# Mutating a nanobody against acireductone dioxygenase

A tryptophan on a helix of the target, a bacterial acireductone dioxygenase, is the landmark of this site, touched by both CDR2 and CDR3 of the starting nanobody. Every structure and every effect on binding described here comes from computation, with none measured in an experiment.

Target sequence: MITAYQHAIDKLVAEKGYQSWDVISLRADNPQKEALRAKFLNEHTHGEDEVRFFVEGAGLFCLHIGDQVYQVLCEKNDLISVPAGTPHWFDMGSEPNFTAIRIFDNPEGWVAQFTGDAIADAYPRLL

Starting nanobody: EVQLVESGGGLVQPGGSLRLSCAASGFDFSLSALSWVRQAPGKGLEWIGRIFPGGTAFYNPSLKSLVTISRDNSKNTLYLQMNSLRAEDTATYYCATDNGFDYSTEFSYWGQGTTVTVSS

Predicted complex (target, then binder):
């Protein structure tokens, strides 16, 4: 599993110069899956761009821009960058199955700031 | 099963140095970011710093001059070097990691901790 992702890591490091990265995997056997899903279904922002490159599986990003919500399903080989300050949420599904490279740049912006807006409740959930 | 086991704590005199270790298993250590956190008696949790797979580390600004975080991916081991220790550095020291999609101060996995006492 991990050697299959090394090419993507090497490409991101070589082409973009990223030095602060890790790999996260979430599968349906993770005992914290329900709590993690509930947490990230709440609308939030970050003080840095949220950059994720999906190497396996899928996840649904919902971006609240102006008066609109844009739903972006990320799958293998998809790179998403959510600009700093953009309200959004992430639905991993009830049976999460993904692996993504996470890119970090600004430590002051790592922690999510939850808006308290219940807007995500008005949108369909990933199954 | 994810396991994190800290060691190297003990009694040390003020001005002394100590290196803590965290042995990791049950996940791909070489692809994971890890953190050190401490809790002084009767106090809340204090984040010390985080180190990424490539070796880049970020530190709590208030502790940056006192600590160095390093890792040995071939041994699945995380280290915390502490120098010029003071009585206020007395605490239980934990290593931690997360497997969530967001970096917060709430880590998904913690070790049991190792206790450092700085006293004459």

Residues are numbered sequentially along each chain, without an antibody numbering scheme, which makes that tryptophan W110. Each step mutates the current lead, the best binder so far.

## Step 1: A33K, G100L and F101Y

In CDR1, A33 rests against target D22. In CDR3, the G100 backbone hydrogen-bonds to target R102, and F101 touches target F40, F90 and F98. Is the triple mutant predicted to bind worse? No, about equally, and the starting design stays.

The pose shifts. K33 forms a salt bridge with target D22 but approaches the like charge of target R102, while L100 meets target L36 and Y101 moves to target K39. Gains and losses may cancel.

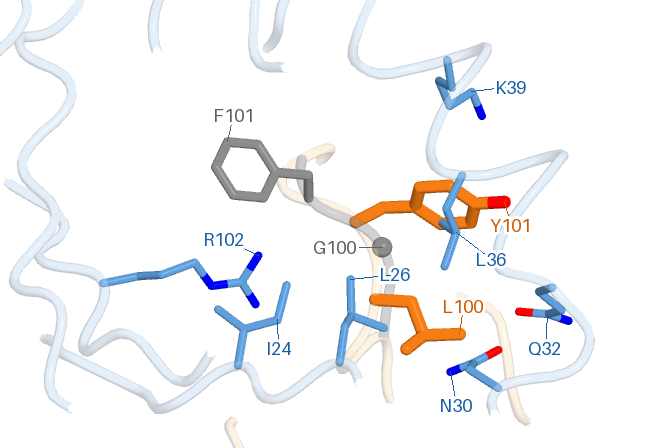
F101Y and G100L near target L36, K39 and R102, with the old binder laid onto the new pose, old side chains gray, new ones orange and target residues blue. The close-ups each come from a single predicted structure, whose polar contacts are dashed; the text goes by what most predictions agree on, which may be fewer bonds.

## Step 2: P53T

P53 in CDR2 lies against target strand residues W21 and D22. How does P53T stack up against the current lead on predicted binding? Far behind it.

The variant cannot be placed with confidence. Proline's rigid ring may hold the loop in a shape that fits the strand.

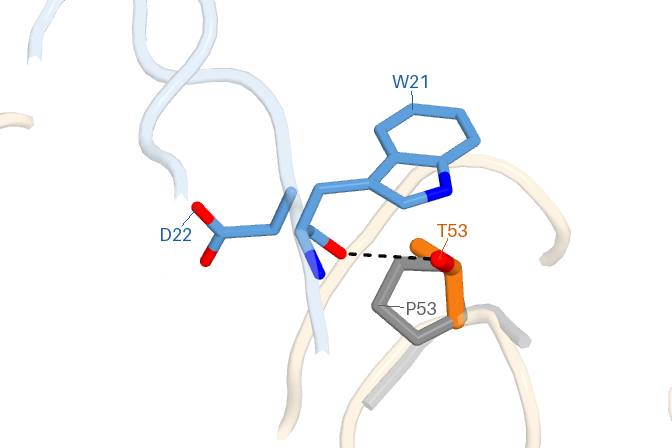
P53T beside target W21 and D22.

## Step 3: E106Y

E106 in CDR3 forms a salt bridge with target K39. Should you prioritize E106Y when choosing binders to make? There is no particular reason to: predicted binding is about the same, so E106 stays.

The tyrosine finds no lasting partner, which suggests that the lost salt bridge contributes little.

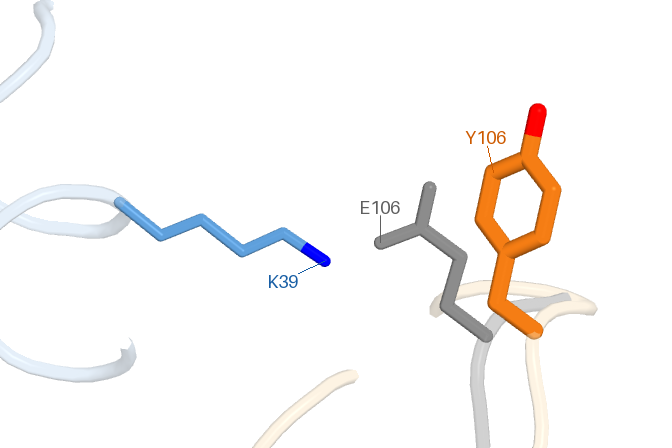
E106Y beside target K39.

## Step 4: F58L

F58 in CDR2 leans on target helix residues P107 and W110. Does F58L reduce predicted binding? Yes, it does.

No reliable pose emerges. Leucine is still hydrophobic, but may be a poor substitute for a flat ring against proline and tryptophan.

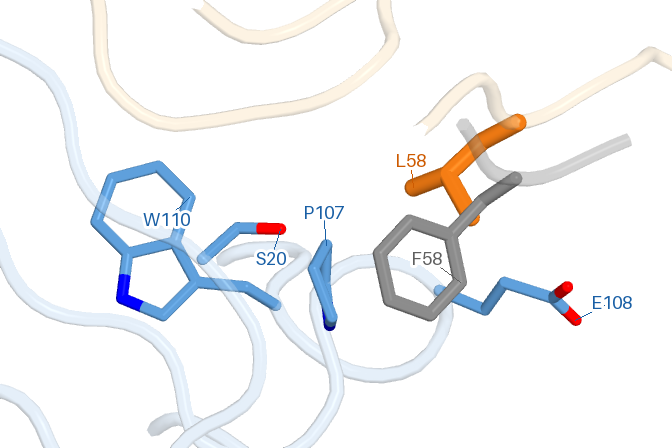
F58L with target S20, P107 and W110.

## Step 5: A33H

The methyl group of binder A33 touches target D22. Is A33H expected to bind worse? Yes, worse.

Its placement is uncertain. A rigid ring may fit poorly here, whereas the flexible lysine of step 1 is accommodated, albeit with other mutations and a shifted pose.

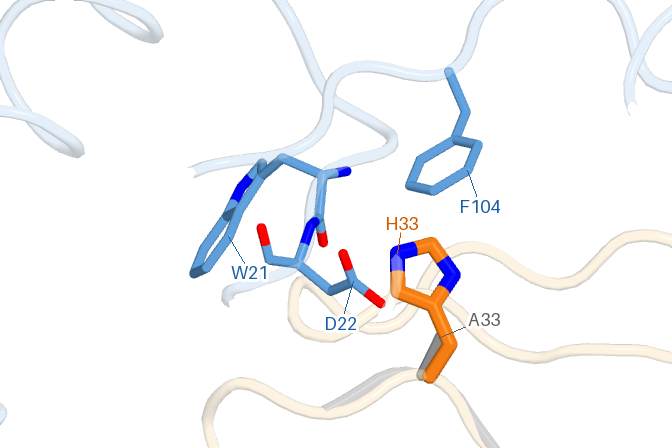
A33H laid onto the earlier pose, near target W21, D22 and F104.

## Step 6: F52V

F52 in CDR2 nestles among target S20, W21, F104 and W110. How does F52V compare with the current lead on computed binding? It falls far behind.

There is no dependable structure to inspect, but valine is probably too short to span this largely aromatic patch.

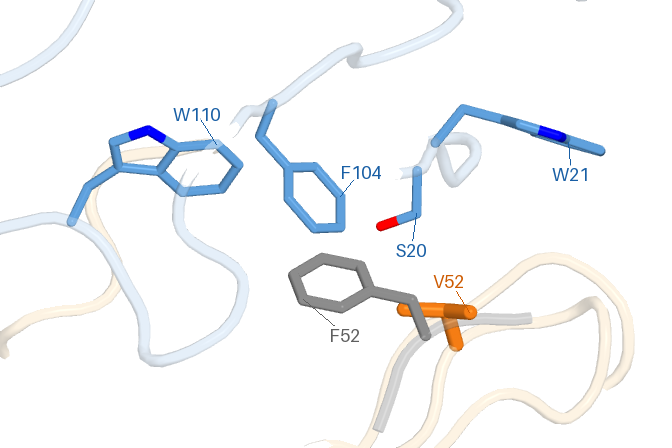
F52V among target S20, W21, F104 and W110.

## Step 7: D102F

Binder D102, in CDR3, touches target F40. Does D102F deserve priority? Not particularly: predicted binding barely moves, and the mutation is not kept.

The ring retains target F40 and reaches target H44, H46, E50 and F90. These added contacts bring no clear benefit, perhaps because covering polar groups with a nonpolar ring has a cost.

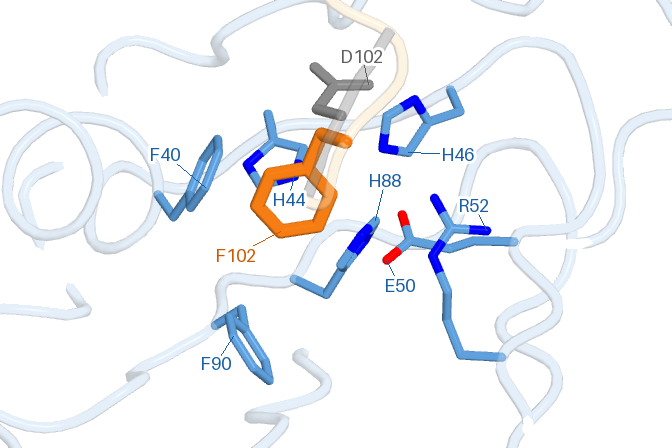
D102F with target F40, H44, H46, E50 and F90.

## Step 8: F52L, D98Y and D102S

Binder F52 sits in the aromatic patch, while in CDR3, D98 only grazes target R102 and D102 touches target F40. Do these mutations together reduce predicted binding? Yes, sharply.

The complex has no clear arrangement. Losing the F52 ring is a plausible cause, but this step cannot separate the mutations.

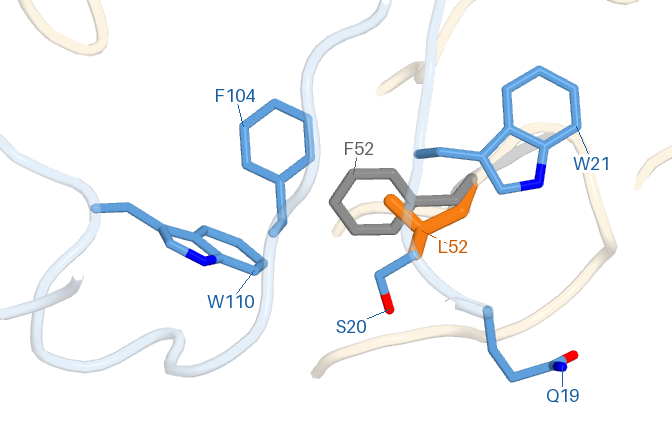
F52L laid onto the earlier pose, near target S20, W21, F104 and W110.

## Step 9: D102G

Glycine removes the binder's D102 side chain, which lies against target F40. Is the variant predicted to bind worse? No, about equally, so aspartate remains.

The G102 backbone hydrogen-bonds to target R102, and binder Y103 trades target F104 for F40. The aspartate side chain appears dispensable.

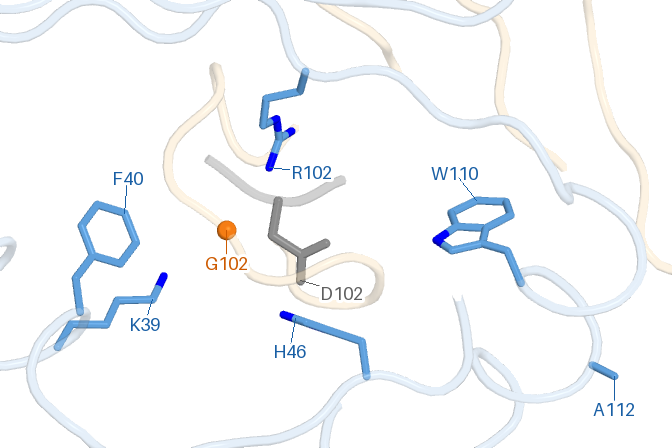
D102G with target F40, H46 and R102.

## Step 10: L31E

L31 in CDR1 contacts target I2, W21 and V23, and its backbone hydrogen-bonds to that of V23. Where does L31E stand against the current lead on predicted binding? Behind it.

The binding geometry is unresolved. A charged carboxylate probably suits these nonpolar neighbours poorly, and might also disturb the backbone pairing.

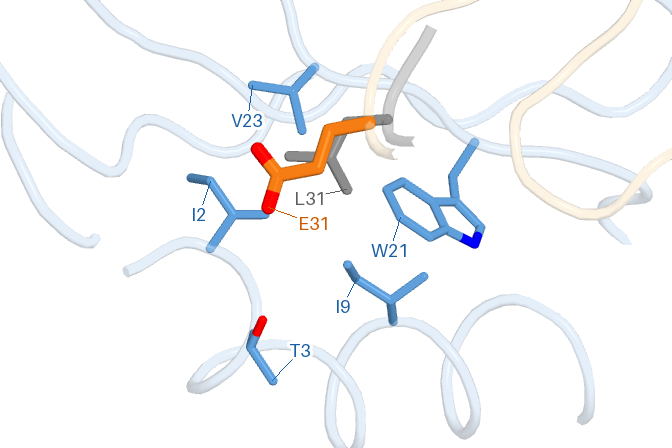
L31E beside target I2, W21 and V23.

## Step 11: P53V, F58Y and Y103R

Binder P53 touches target W21 and D22, and binder F58 touches target P107 and W110. Y103 in CDR3 hydrogen-bonds to target D22 and R102 and lies against target F104 and W110. Should you prioritize this combination? No, deprioritize it: predicted binding falls steeply.

No trustworthy pose is found. Arginine may be repelled by target R102, and losing proline is costly in step 2, but no single mutation can be blamed.

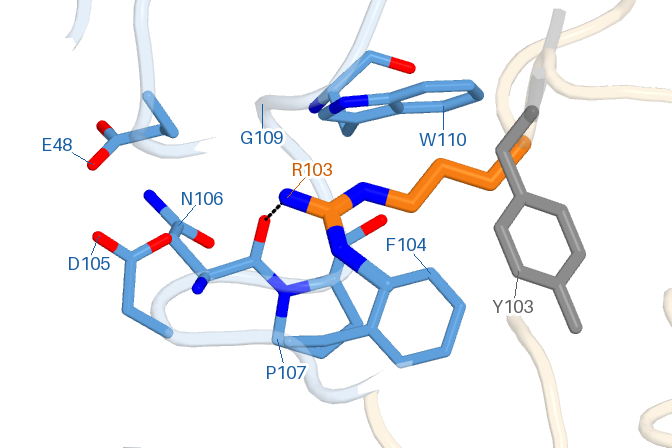
Y103R near target F104, P107 and W110.

## Step 12: D102K

This mutation reverses the charge of binder D102, next to target F40. Does it reduce computed binding? Yes, greatly.

The variant has no well-defined position on the target. Since both phenylalanine and glycine are tolerated, charge is a likelier cause than size, with target K39 and R102 nearby.

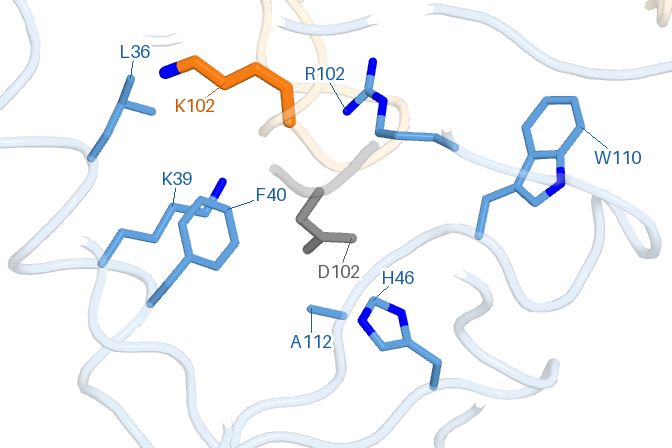
D102K laid onto the earlier pose, near target K39, F40 and R102.

## Step 13: A33S

Serine adds a hydroxyl to binder A33, which rests on target D22. Is A33S predicted to bind worse? No, better, and it becomes the current lead.

S33 keeps the contact and adds a hydrogen bond to target D22. Binder R50 also gains a salt bridge with that aspartate, though it comes near the positive target R102. A small donor seems to satisfy the carboxylate without crowding it.

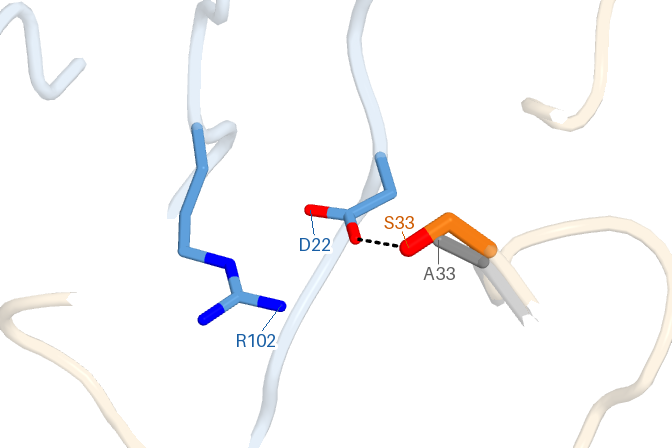
A33S with target D22 and R102.

## Step 14: T105Y

T105 in CDR3 touches target loop residue V111. How does T105Y stack up against the current lead on predicted binding? Roughly level, so it is not carried forward.

Tyrosine contacts target W110 as well as V111, but the extra packing makes no evident difference.

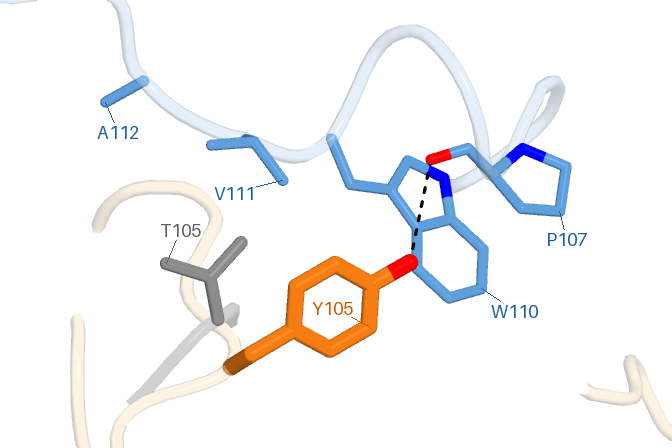
T105Y beside target W110 and V111.

## Step 15: F52I

Binder F52 spans the gap from target S20 and W21 to target F104 and W110. Should F52I move up your list of binders to make? No, move it down: predicted binding falls.

Isoleucine retains only target S20 and F104, and binder R50 loses its salt bridge to target D22 and its contact with target W110. New CDR3 contacts with target N30 and K39 apparently do not compensate. Reaching both tryptophans seems to take the ring.

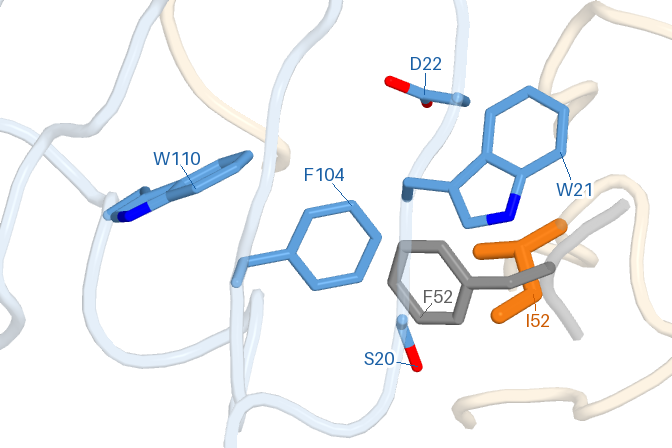
F52I among target S20, W21, D22, F104 and W110.

## Step 16: N99D, F101I and T105D

All three positions are in CDR3. In the current lead, N99 just brushes target I24, N30, Q32 and L36, and T105 touches target V111. F101 sits among target R52, F54, F61, F90 and F98, with a backbone hydrogen bond to that arginine. Does the combination reduce predicted binding? No, it greatly increases it, and this variant becomes the current lead.

D99 hydrogen-bonds to target N30 and settles against target L36. I101 keeps the backbone bond and the pocket contacts except target F61, and D105 stays on target V111. Binder Y103 and S104 gain contacts with target V111 and F40, respectively. The loop may seat better as a whole, but the credit cannot be divided among the mutations.

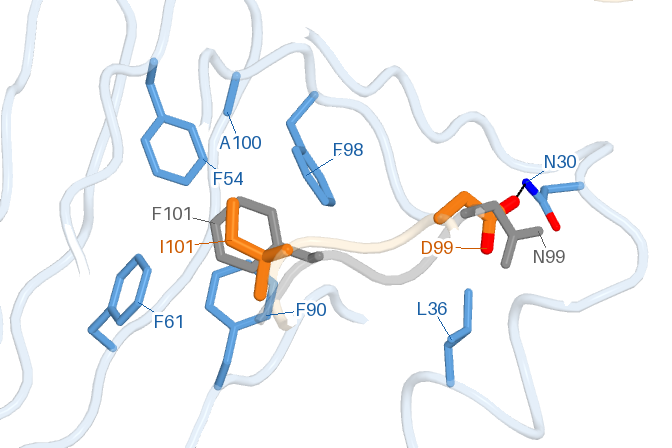
F101I and N99D with target N30, L36, F54, F61, F90 and F98.

## Step 17: F52L

Leucine, this time alone, replaces the binder ring that touches target S20, W21, F104 and W110. Is F52L expected to bind worse? Yes, far worse, so F52 stays.

Like isoleucine, leucine misses both target tryptophans, and binder R50 again lets go of target D22 and W110. The ring may both fill the patch and help position R50.

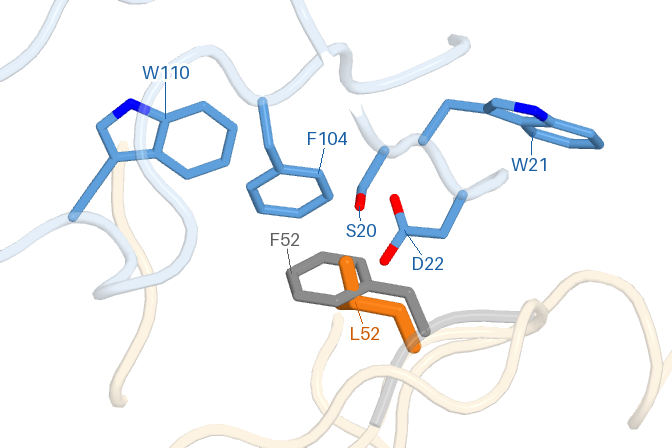
F52L among target S20, W21, D22, F104 and W110.

## The design with A33S, N99D, F101I and T105D

The best design overall comes from step 16 and is predicted to bind far better than the start, with a confidently modelled interface.

Final nanobody: EVQLVESGGGLVQPGGSLRLSCAASGFDFSLSSLSWVRQAPGKGLEWIGRIFPGGTAFYNPSLKSLVTISRDNSKNTLYLQMNSLRAEDTATYYCATDDGIDYSDEFSYWGQGTTVTVSS

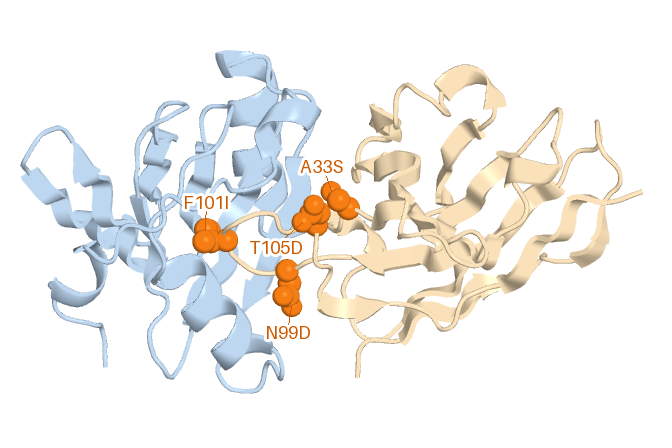
The final complex, with the target pale blue, the binder pale orange and the side chains that differ from the start as orange spheres.

## What this target wants from a binder

The predictions favor aromatic rings around target W110, supplied by binder F52, F58 and Y103. The evidence is strongest for F52, where valine, isoleucine and leucine all fall short, while Y103 is never changed alone. Along the target strand from W21 to V23, they favor a hydrophobic side chain at binder position 31, proline at 53 and a small hydrogen-bond donor at 33, facing target D22.

In CDR3, they favor D99, I101 and D105 as a set, with a hydrogen bond to target N30 and a hydrophobic side chain in the target's phenylalanine-lined pocket. Binder position 102 accepts aspartate, phenylalanine or glycine, and tyrosine at 105 or 106 changes little.

The mutations to avoid, going by predicted binding, are those that put an aliphatic side chain in place of the binder's ring at 52 or 58, threonine at 53, histidine at 33, a negative charge at 31 or a positive charge at 102.